# Substitutions in a nanobody against a cyanobacterial pterin-4-alpha-carbinolamine dehydratase

The target is a putative pterin-4-alpha-carbinolamine dehydratase from Cyanophyceae, or possibly one domain of it. The site is largely helical and mixes charged and amide side chains with small nonpolar ones.

Target sequence: MPLIIAANLGLLPASATANDIPLTQTEIDQKIQTIPQWQQSKQTITRTFEFKNFVEAIAFVDQLVEPAEAAQHHPDLTISYNKVTVSLSSHDAGGLTDQDFALAKTISNIAK

Starting nanobody (VHH): EVQLVESGGGLVQPGGSLRLSCAASGFISKYDIMSWVRQAPGKGLEWVADIFVYNDNKYYVDSVKGRFTISRDNAKKSLYLQMNSLRAEDTAVYYCAREGYDPSEGGYTYHRGQGTLVTVSS

Predicted starting complex, target first:
């Protein structure tokens, strides 16, 4: 009986200012459909973006600064020439949260 | 402080149309994501559509593509869902939702209205 599942009340108020409650796997499976091309590994979601060249890859990374700072939630980034791998997780929550998925949606939208 | 109030729900026959409105109050920031989600009787919440404040890009769940259109009016702080070719399986309480970022609230915030009922029935 996972401690995280037992702590999930499931009935969050209609408004919430922070989401520190980890998602169940059923909830993750539903939310991953809102972010095509991201993949889950354990309690991390990851996507690799490919650009025309290094200049465009760095420009993309620069565009991530403002939304990550606004969210007070920051991805892990790996840059390999024209590819940027972005990983999101919520270690303090003990699993993936709504915040991880919201930021993933924003990052995907910026890359479009 | 963000508050969301939905309106425009009602009873409609299959094949009919409805336009849902959502009045947003409070500050809306550049990276906010505004959404429609729905809850059919006896089921969990299902994401329907997103619109990004940043660039007005729109995304839909496959089951509503080509039938539903999300839109917003920045001056009126309003979000809309135009629903066409309605089907019985679209019957649900529809909620307007906002995912936002507010440093005074620790960054990430989530708000959802009280919902408006849409019933599609012969």
């Amino acid at each position: 009986m996972p401690l995280i599942i037992a702590a999930n009340l499931g009935l969050l108020p209609a408004s919430a200012t922070a989401n520190d409650i980890p998602l169940t796997q059923t909830e993750i499976d539903q939310k991953i459909q809102t972010i095509p091309q991201w993949q889950q590994s354990k309690q991390t979601i990851t996507r690799t973006f490919e650009f025309k060249n290094f200049v465009e890859a760095i420009a993309f990374v620069d565009q991530l600064v403002e939304p990550a700072e606004a969210a007070q939630h920051h991805p892990d980034l790996t840059i390999s020439y024209n590819k940027v791998t972005v990983s999101l997780s919520s270690h303090d929550a003990g699993g993936l949260t709504d915040q991880d998925f919201a930021l993933a949606k924003t990052i995907s939208n910026i890359a479009k | 402080e963000v508050q969301l109030v939905e309106s425009g729900g009602g009873l409609v026959q299959p094949g009919g149309s409805l336009r849902l409105s959502c009045a947003a109050s409070g500050f809306i920031s550049k990276y906010d994501i505004m959404s429609w989600v729905r809850q059919a009787p006896g089921k969990g919440l299902e994401w329907v559509a997103d619109i990004f404040v940043y660039n007005d890009n729109k995304y839909y769940v496959d089951s509503v593509k080509g039938r539903f259109t999300i839109s917003r009016d920045n001056a009126k702080k309003s979000l809309y869902l135009q629903m066409n070719s309605l089907r019985a399986e679209d019957t649900a309480v529809y909620y307007c939702a906002r995912e936002g970022y507010d440093p005074s609230e620790g960054g990430y915030t989530y708000h959802r209205g009280q919902g408006t009922l849409v019933t599609v029935s012969s």

Numbering is sequential along each chain and follows no antibody scheme. All structures and outcomes are computed rather than measured, so real binding may differ.

In the starting design, binder K30 and Y31 in CDR1 meet target E66. Binder D50 and E99 form salt bridges with target K105, and CDR2 hydrogen-bonds to target N109. CDR3 lies against target A70 to Q72 and D98 to A102.

## 1. K30S and Y101H

Combining K30S with Y101H is predicted to weaken binding greatly. In the starting design, binder K30 pairs with target E66, and binder Y101 rests on target A70 and A71. Serine removes the charge, while histidine offers the alanines a smaller, more polar ring. The mutant cannot be placed reliably, and either change could be responsible.

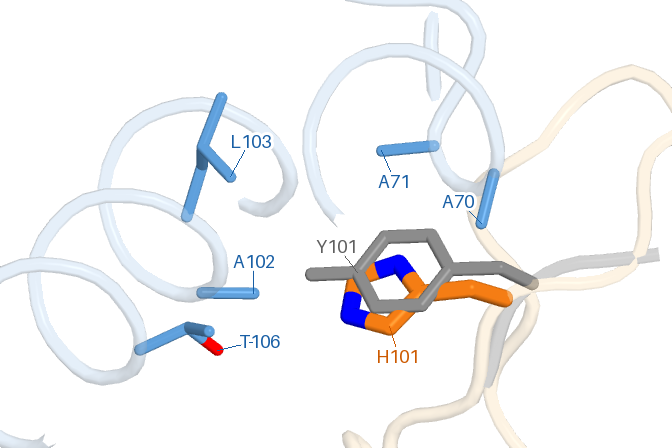
Y101H near target A70, A71 and A102, with the old side chain in gray, the new one in orange and target residues in blue. Each close-up shows one of several predicted models, with close polar atoms joined by dashes; a bond that most other predictions lack is treated as absent in the text.

## 2. N57D and G106S

The N57D and G106S mutant is predicted to bind more weakly than the starting design. Binder N57 hydrogen-bonds to target N109, whereas G106 in CDR3 only grazes target A71 and Q72. Aspartate lacks the amide's donor group and serine may restrict the loop, but the mutant's pose is too uncertain to support either explanation.

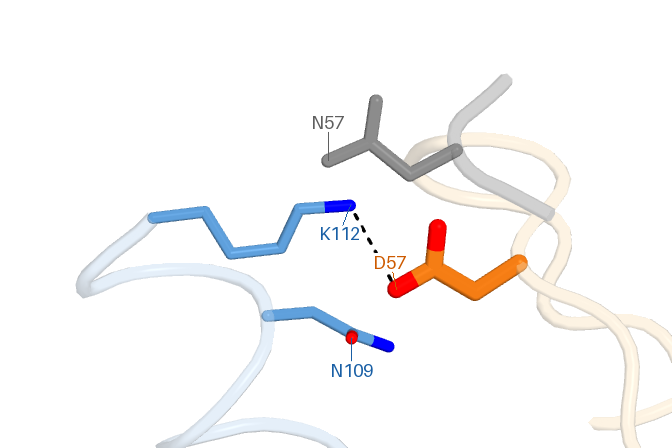
N57D beside target N109 and K112.

## 3. P103L and G107R

P103L with G107R is predicted to be highly damaging. In the starting CDR3, P103 brushes target Q72, and the backbone of binder G107 hydrogen-bonds to that glutamine. No dependable pose emerges for the mutant. Exchanging proline and glycine for large side chains may reshape the loop.

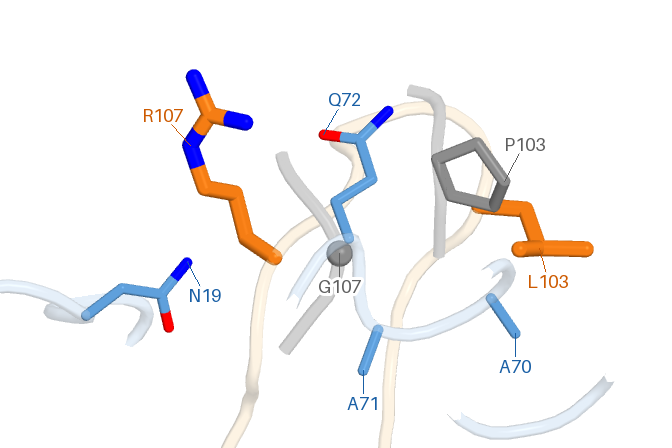
G107R and P103L near target N19, A70, A71 and Q72.

## 4. Y54G and Y101F

Together, Y54G and Y101F are predicted to improve binding. Y54 in CDR2 only skims the target, and glycine there makes no lasting contact. In CDR3, F101 keeps the packing against target A70 and A71 and extends it to target A102 and L103. Binder P103 also settles onto target A70.

Removing the hydroxyl probably suits this nonpolar patch, although neither substitution is tested alone. Both are carried forward into the running best.

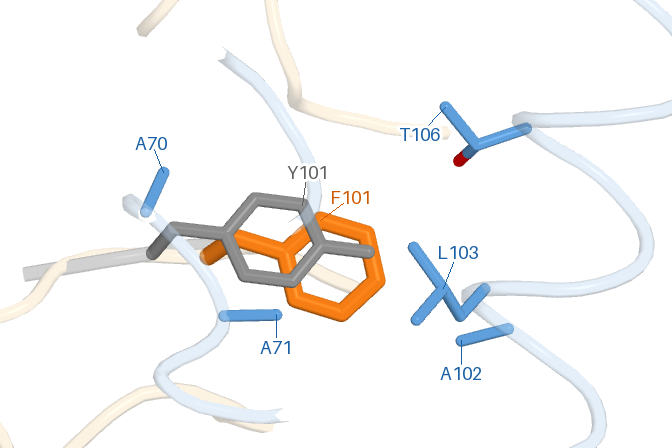
Y101F among target A70, A71, A102 and L103.

## 5. F52H

F52H is predicted to be advantageous and joins the running best. This CDR2 phenylalanine lies against target K105, T106 and N109. Histidine keeps the lysine and asparagine contacts, while binder H111 loses its packing against target A14. The contacts do not explain the gain.

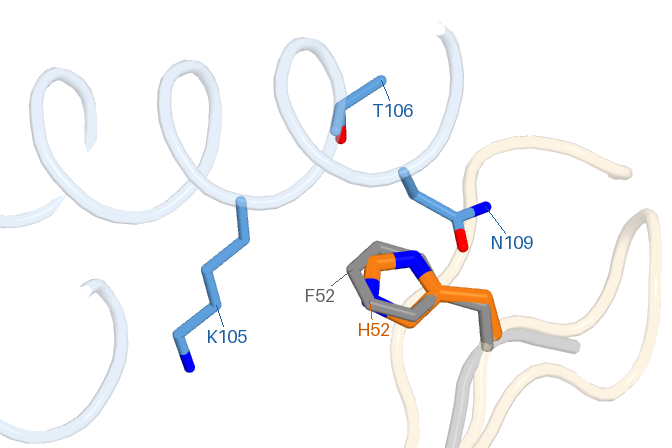
F52H beside target K105, T106 and N109.

## 6. Y108R

Y108R is predicted to impair binding severely. In the running best, this CDR3 tyrosine covers target D98, Q99 and A102. Arginine could in principle pair with the aspartate, yet the mutant has no reliable pose. The site probably depends on the broad, rigid surface of the ring.

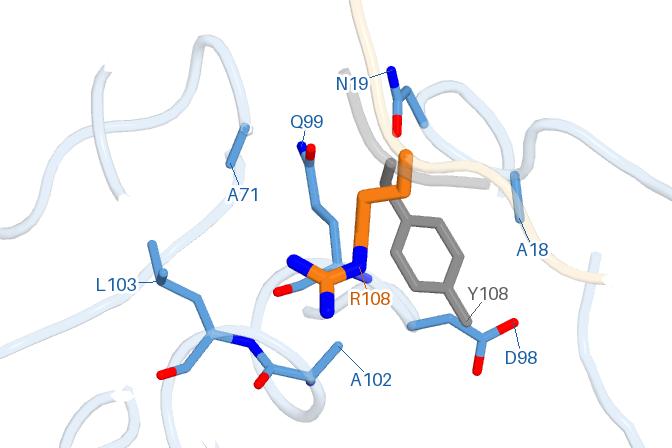
Y108R laid onto the earlier design's pose, near target D98, Q99 and A102.

## 7. P103A

P103A is predicted to be tolerated, with no clear gain, so the running best keeps proline. Binder P103 sits against target A70 and Q72. Alanine retains the glutamine contact, and the backbones of binder A103 and D102 now hydrogen-bond to the backbone of target A70. These bonds may offset the loss of the proline ring.

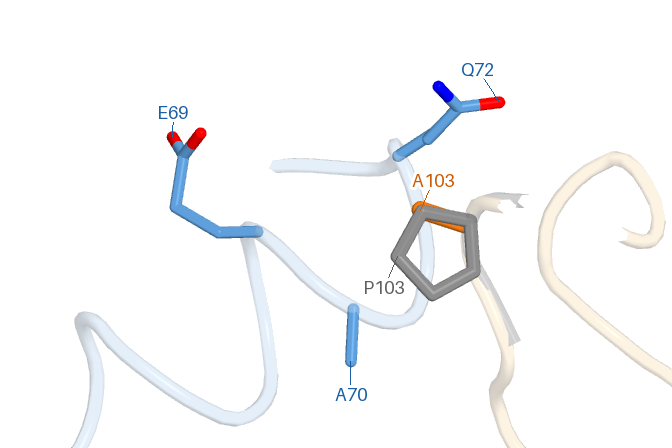
P103A near target E69, A70 and Q72.

## 8. G106M

With G106M, the nanobody is predicted to bind much more weakly. The CDR3 glycine has only glancing contact with target N19, A71 and Q72, and methionine adds just a faint touch on target T17. The contacts do not account for the loss, which may reflect a need for glycine's flexibility.

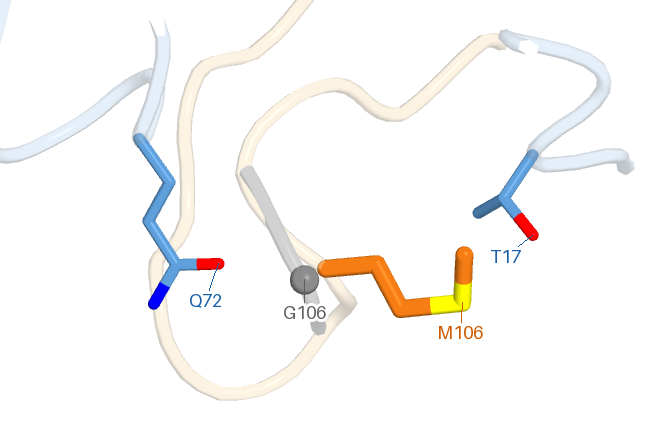
G106M near target T17 and Q72.

## 9. K58T and Y59L

The CDR2 pair K58T and Y59L is predicted to strengthen binding, and both enter the running best. Binder position 59 trades a hydrogen bond to target N109 for packing against target T34 and P36. Binder K58 has no stable contact, and its replacement only grazes target K112. The nanobody shifts, and its framework R112 loses a backbone hydrogen bond with target A14.

Leucine's fit to the threonine and proline is a plausible source of the gain, but a contribution from K58T cannot be excluded.

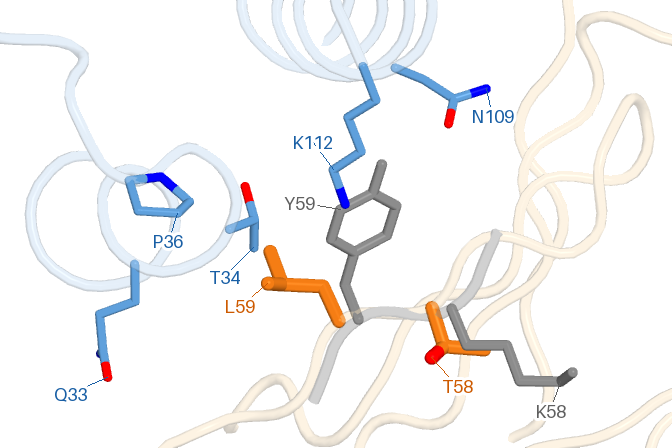
Y59L and K58T near target T34, P36, N109 and K112.

## 10. G107N and Y108Q

G107N with Y108Q is predicted to be very harmful. In the running best, binder G107 lightly touches target A70 to Q72, and binder Y108 rests on target N19, D98, Q99 and A102. The mutant's placement is uncertain. Loss of the ring may matter, as with Y108R, though the new asparagine could also disturb CDR3.

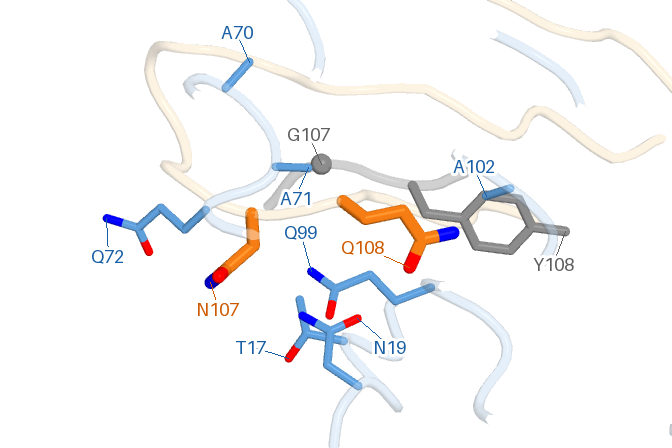
Y108Q and G107N near target N19, Q72, Q99 and A102.

## 11. D50K and Y108N

A mutant carrying D50K and Y108N is predicted to bind far more weakly, and it yields no trustworthy pose. D50 in CDR2 forms a salt bridge with target K105, so lysine would bring like charges together. Asparagine also removes the ring that covers target D98, Q99 and A102. Both changes may contribute.

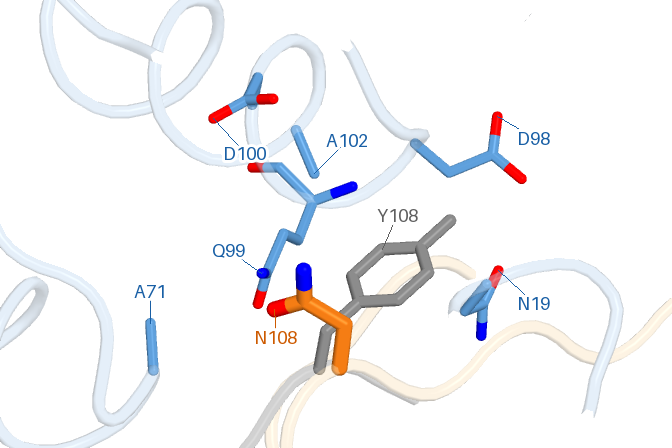
Y108N laid onto the earlier design's pose, near target N19, D98, Q99 and A102.

## 12. T58Y and G107Y

T58Y plus G107Y is predicted to impair binding. Binder position 58 loses its slight contact with target K112. Binder Y107 packs against target A71 and Q72 and makes a backbone hydrogen bond to target Q99, but binder P103 loses its packing against target Q72. The added ring may therefore gain contacts at the expense of the existing CDR3 fit.

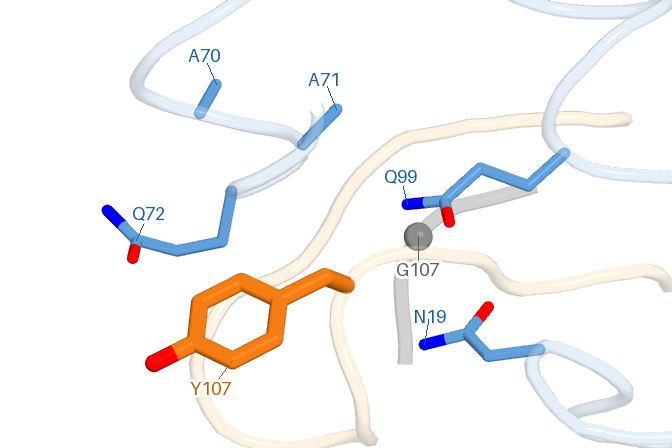
G107Y near target A71, Q72 and Q99.

## 13. G106I

G106I is predicted to be damaging. Glycine skims target A71 and Q72, whereas isoleucine only brushes target N19, and binder P103 again stops packing against target Q72. As with methionine, a side chain here seems to constrain CDR3 while adding little contact.

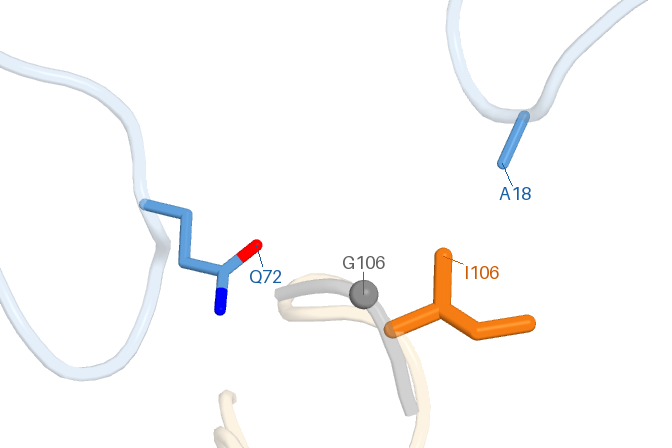
G106I near target A18 and Q72.

## 14. Y31Q

Y31Q is predicted to weaken binding sharply. The CDR1 tyrosine hydrogen-bonds to target E66 and lies across target E66, P67 and T106. Glutamine preserves the hydrogen bond but loses the packing, and binder K30 loses its salt bridge with the same glutamate. This suggests that the ring itself helps seat CDR1.

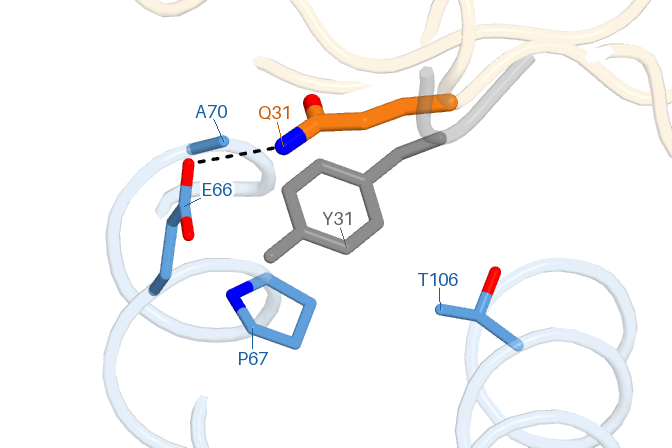
Y31Q beside target E66, P67 and T106.

## 15. I33V and L59S

I33V combined with L59S is predicted to be strongly damaging. I33 in CDR1 presses against target K105, which the shorter valine scarcely reaches. Serine at binder position 59 gives up the packing against target T34 and P36. Reduced nonpolar contact is the likely cause, but the share due to each substitution is unknown.

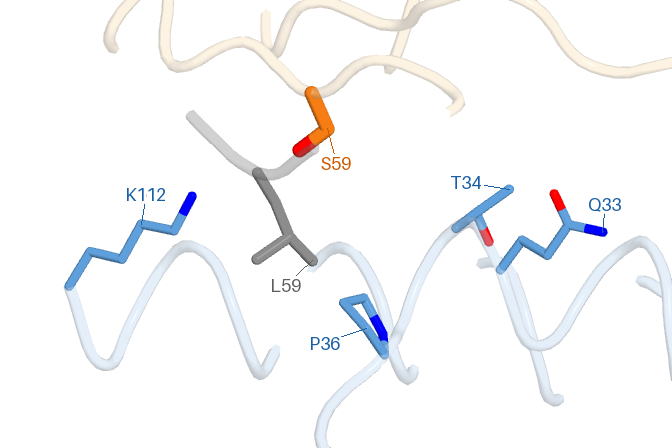
L59S near target Q33, T34 and P36.

## 16. P103A

P103A, now on the running best that includes K58T and Y59L, is predicted to be harmless. Like proline, alanine contacts target A70 and Q72, while a backbone hydrogen bond to target Q72 gives way to one with target A70. The exchange appears roughly even, and proline stays.

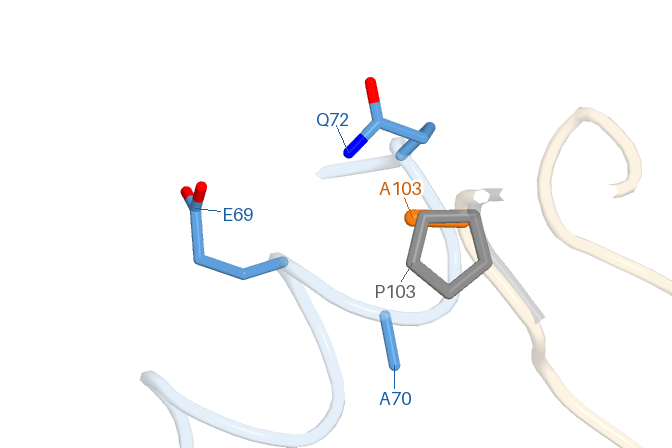
P103A near target E69, A70 and Q72, with the old binder laid onto the new pose.

## 17. H52Y and E99D

H52Y with E99D is predicted to leave binding about the same, and neither is carried forward. Binder position 52 trades target K105 for target T106 while keeping target N109. In CDR3, the shorter D99 loses the salt bridge with target K105 and touches target A102.

Binder Y31 gains contacts with target T106 and I110, and binder Y108 gains a backbone hydrogen bond with target A71. These gains may balance the losses, which also include the salt bridge of binder K30, the hydrogen bond of binder N55 and the packing of binder P103 against target Q72.

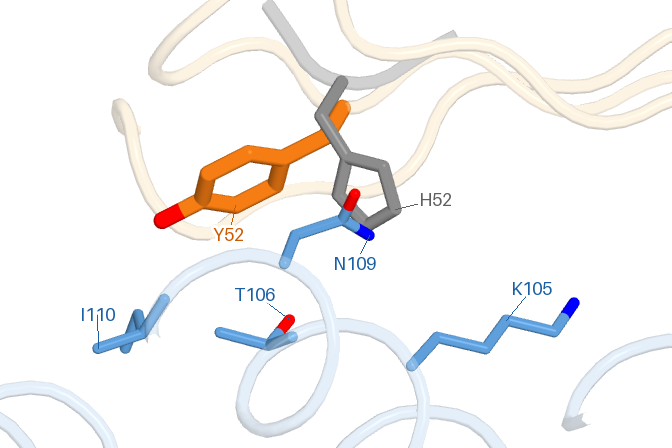
H52Y near target K105, T106, N109 and I110.

## 18. I33H and P103D

I33H with P103D is predicted to impair binding greatly. Binder H33 keeps isoleucine's contact with target K105, reaches target T106 and hydrogen-bonds to target N109. Binder D103 retains proline's contacts and adds a backbone hydrogen bond with target A70.

The pose shifts, however, and binder K30 loses its salt bridge with target E66 while binder H52 leaves target K105. The contacts alone do not explain so large a loss. The cost of burying more polar side chains may contribute.

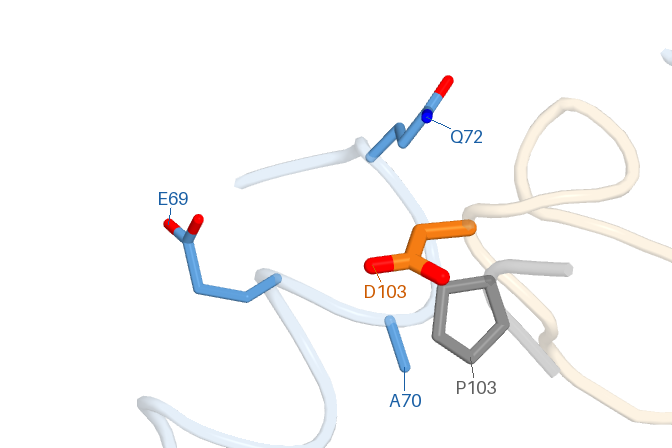
P103D near target E69, A70 and Q72.

## The overall best design

The best design carries F52H, Y54G, K58T, Y59L and Y101F, and it is predicted to bind much more tightly than the starting nanobody.

Final sequence: EVQLVESGGGLVQPGGSLRLSCAASGFISKYDIMSWVRQAPGKGLEWVADIHVGNDNTLYVDSVKGRFTISRDNAKKSLYLQMNSLRAEDTAVYYCAREGFDPSEGGYTYHRGQGTLVTVSS

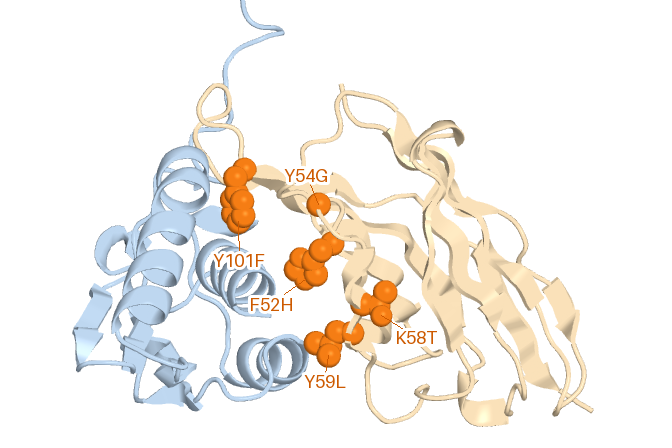
The final complex, with the target in pale blue, the binder in pale orange and the side chains that differ from the start as orange spheres.

## What the predictions favor

The predictions favor aromatic and nonpolar packing: binder Y31 over target E66 and P67, binder F101 among target A70, A71, A102 and L103, and binder Y108 against target D98, Q99 and A102. Aliphatic side chains suit binder position 33, against target K105, and position 59, against target T34 and P36. The evidence for binder positions 33, 59 and 101 comes only from paired substitutions.

Around target K105 and N109, histidine is favored over phenylalanine at binder position 52, alongside the binder's acidic D50 and amide-bearing N57. The salt bridges of binder K30 and E99 are retained but appear dispensable when other contacts compensate.

The predictions disfavor replacing the rings at binder positions 31 and 108 with flexible polar side chains, or adding bulk at binder G106. Paired substitutions also argue against enlarging binder G107 or reversing the charge of binder D50. Proline or alanine at position 103 and glycine at positions 106 and 107 appear to suit CDR3 best, even where larger residues make additional contacts.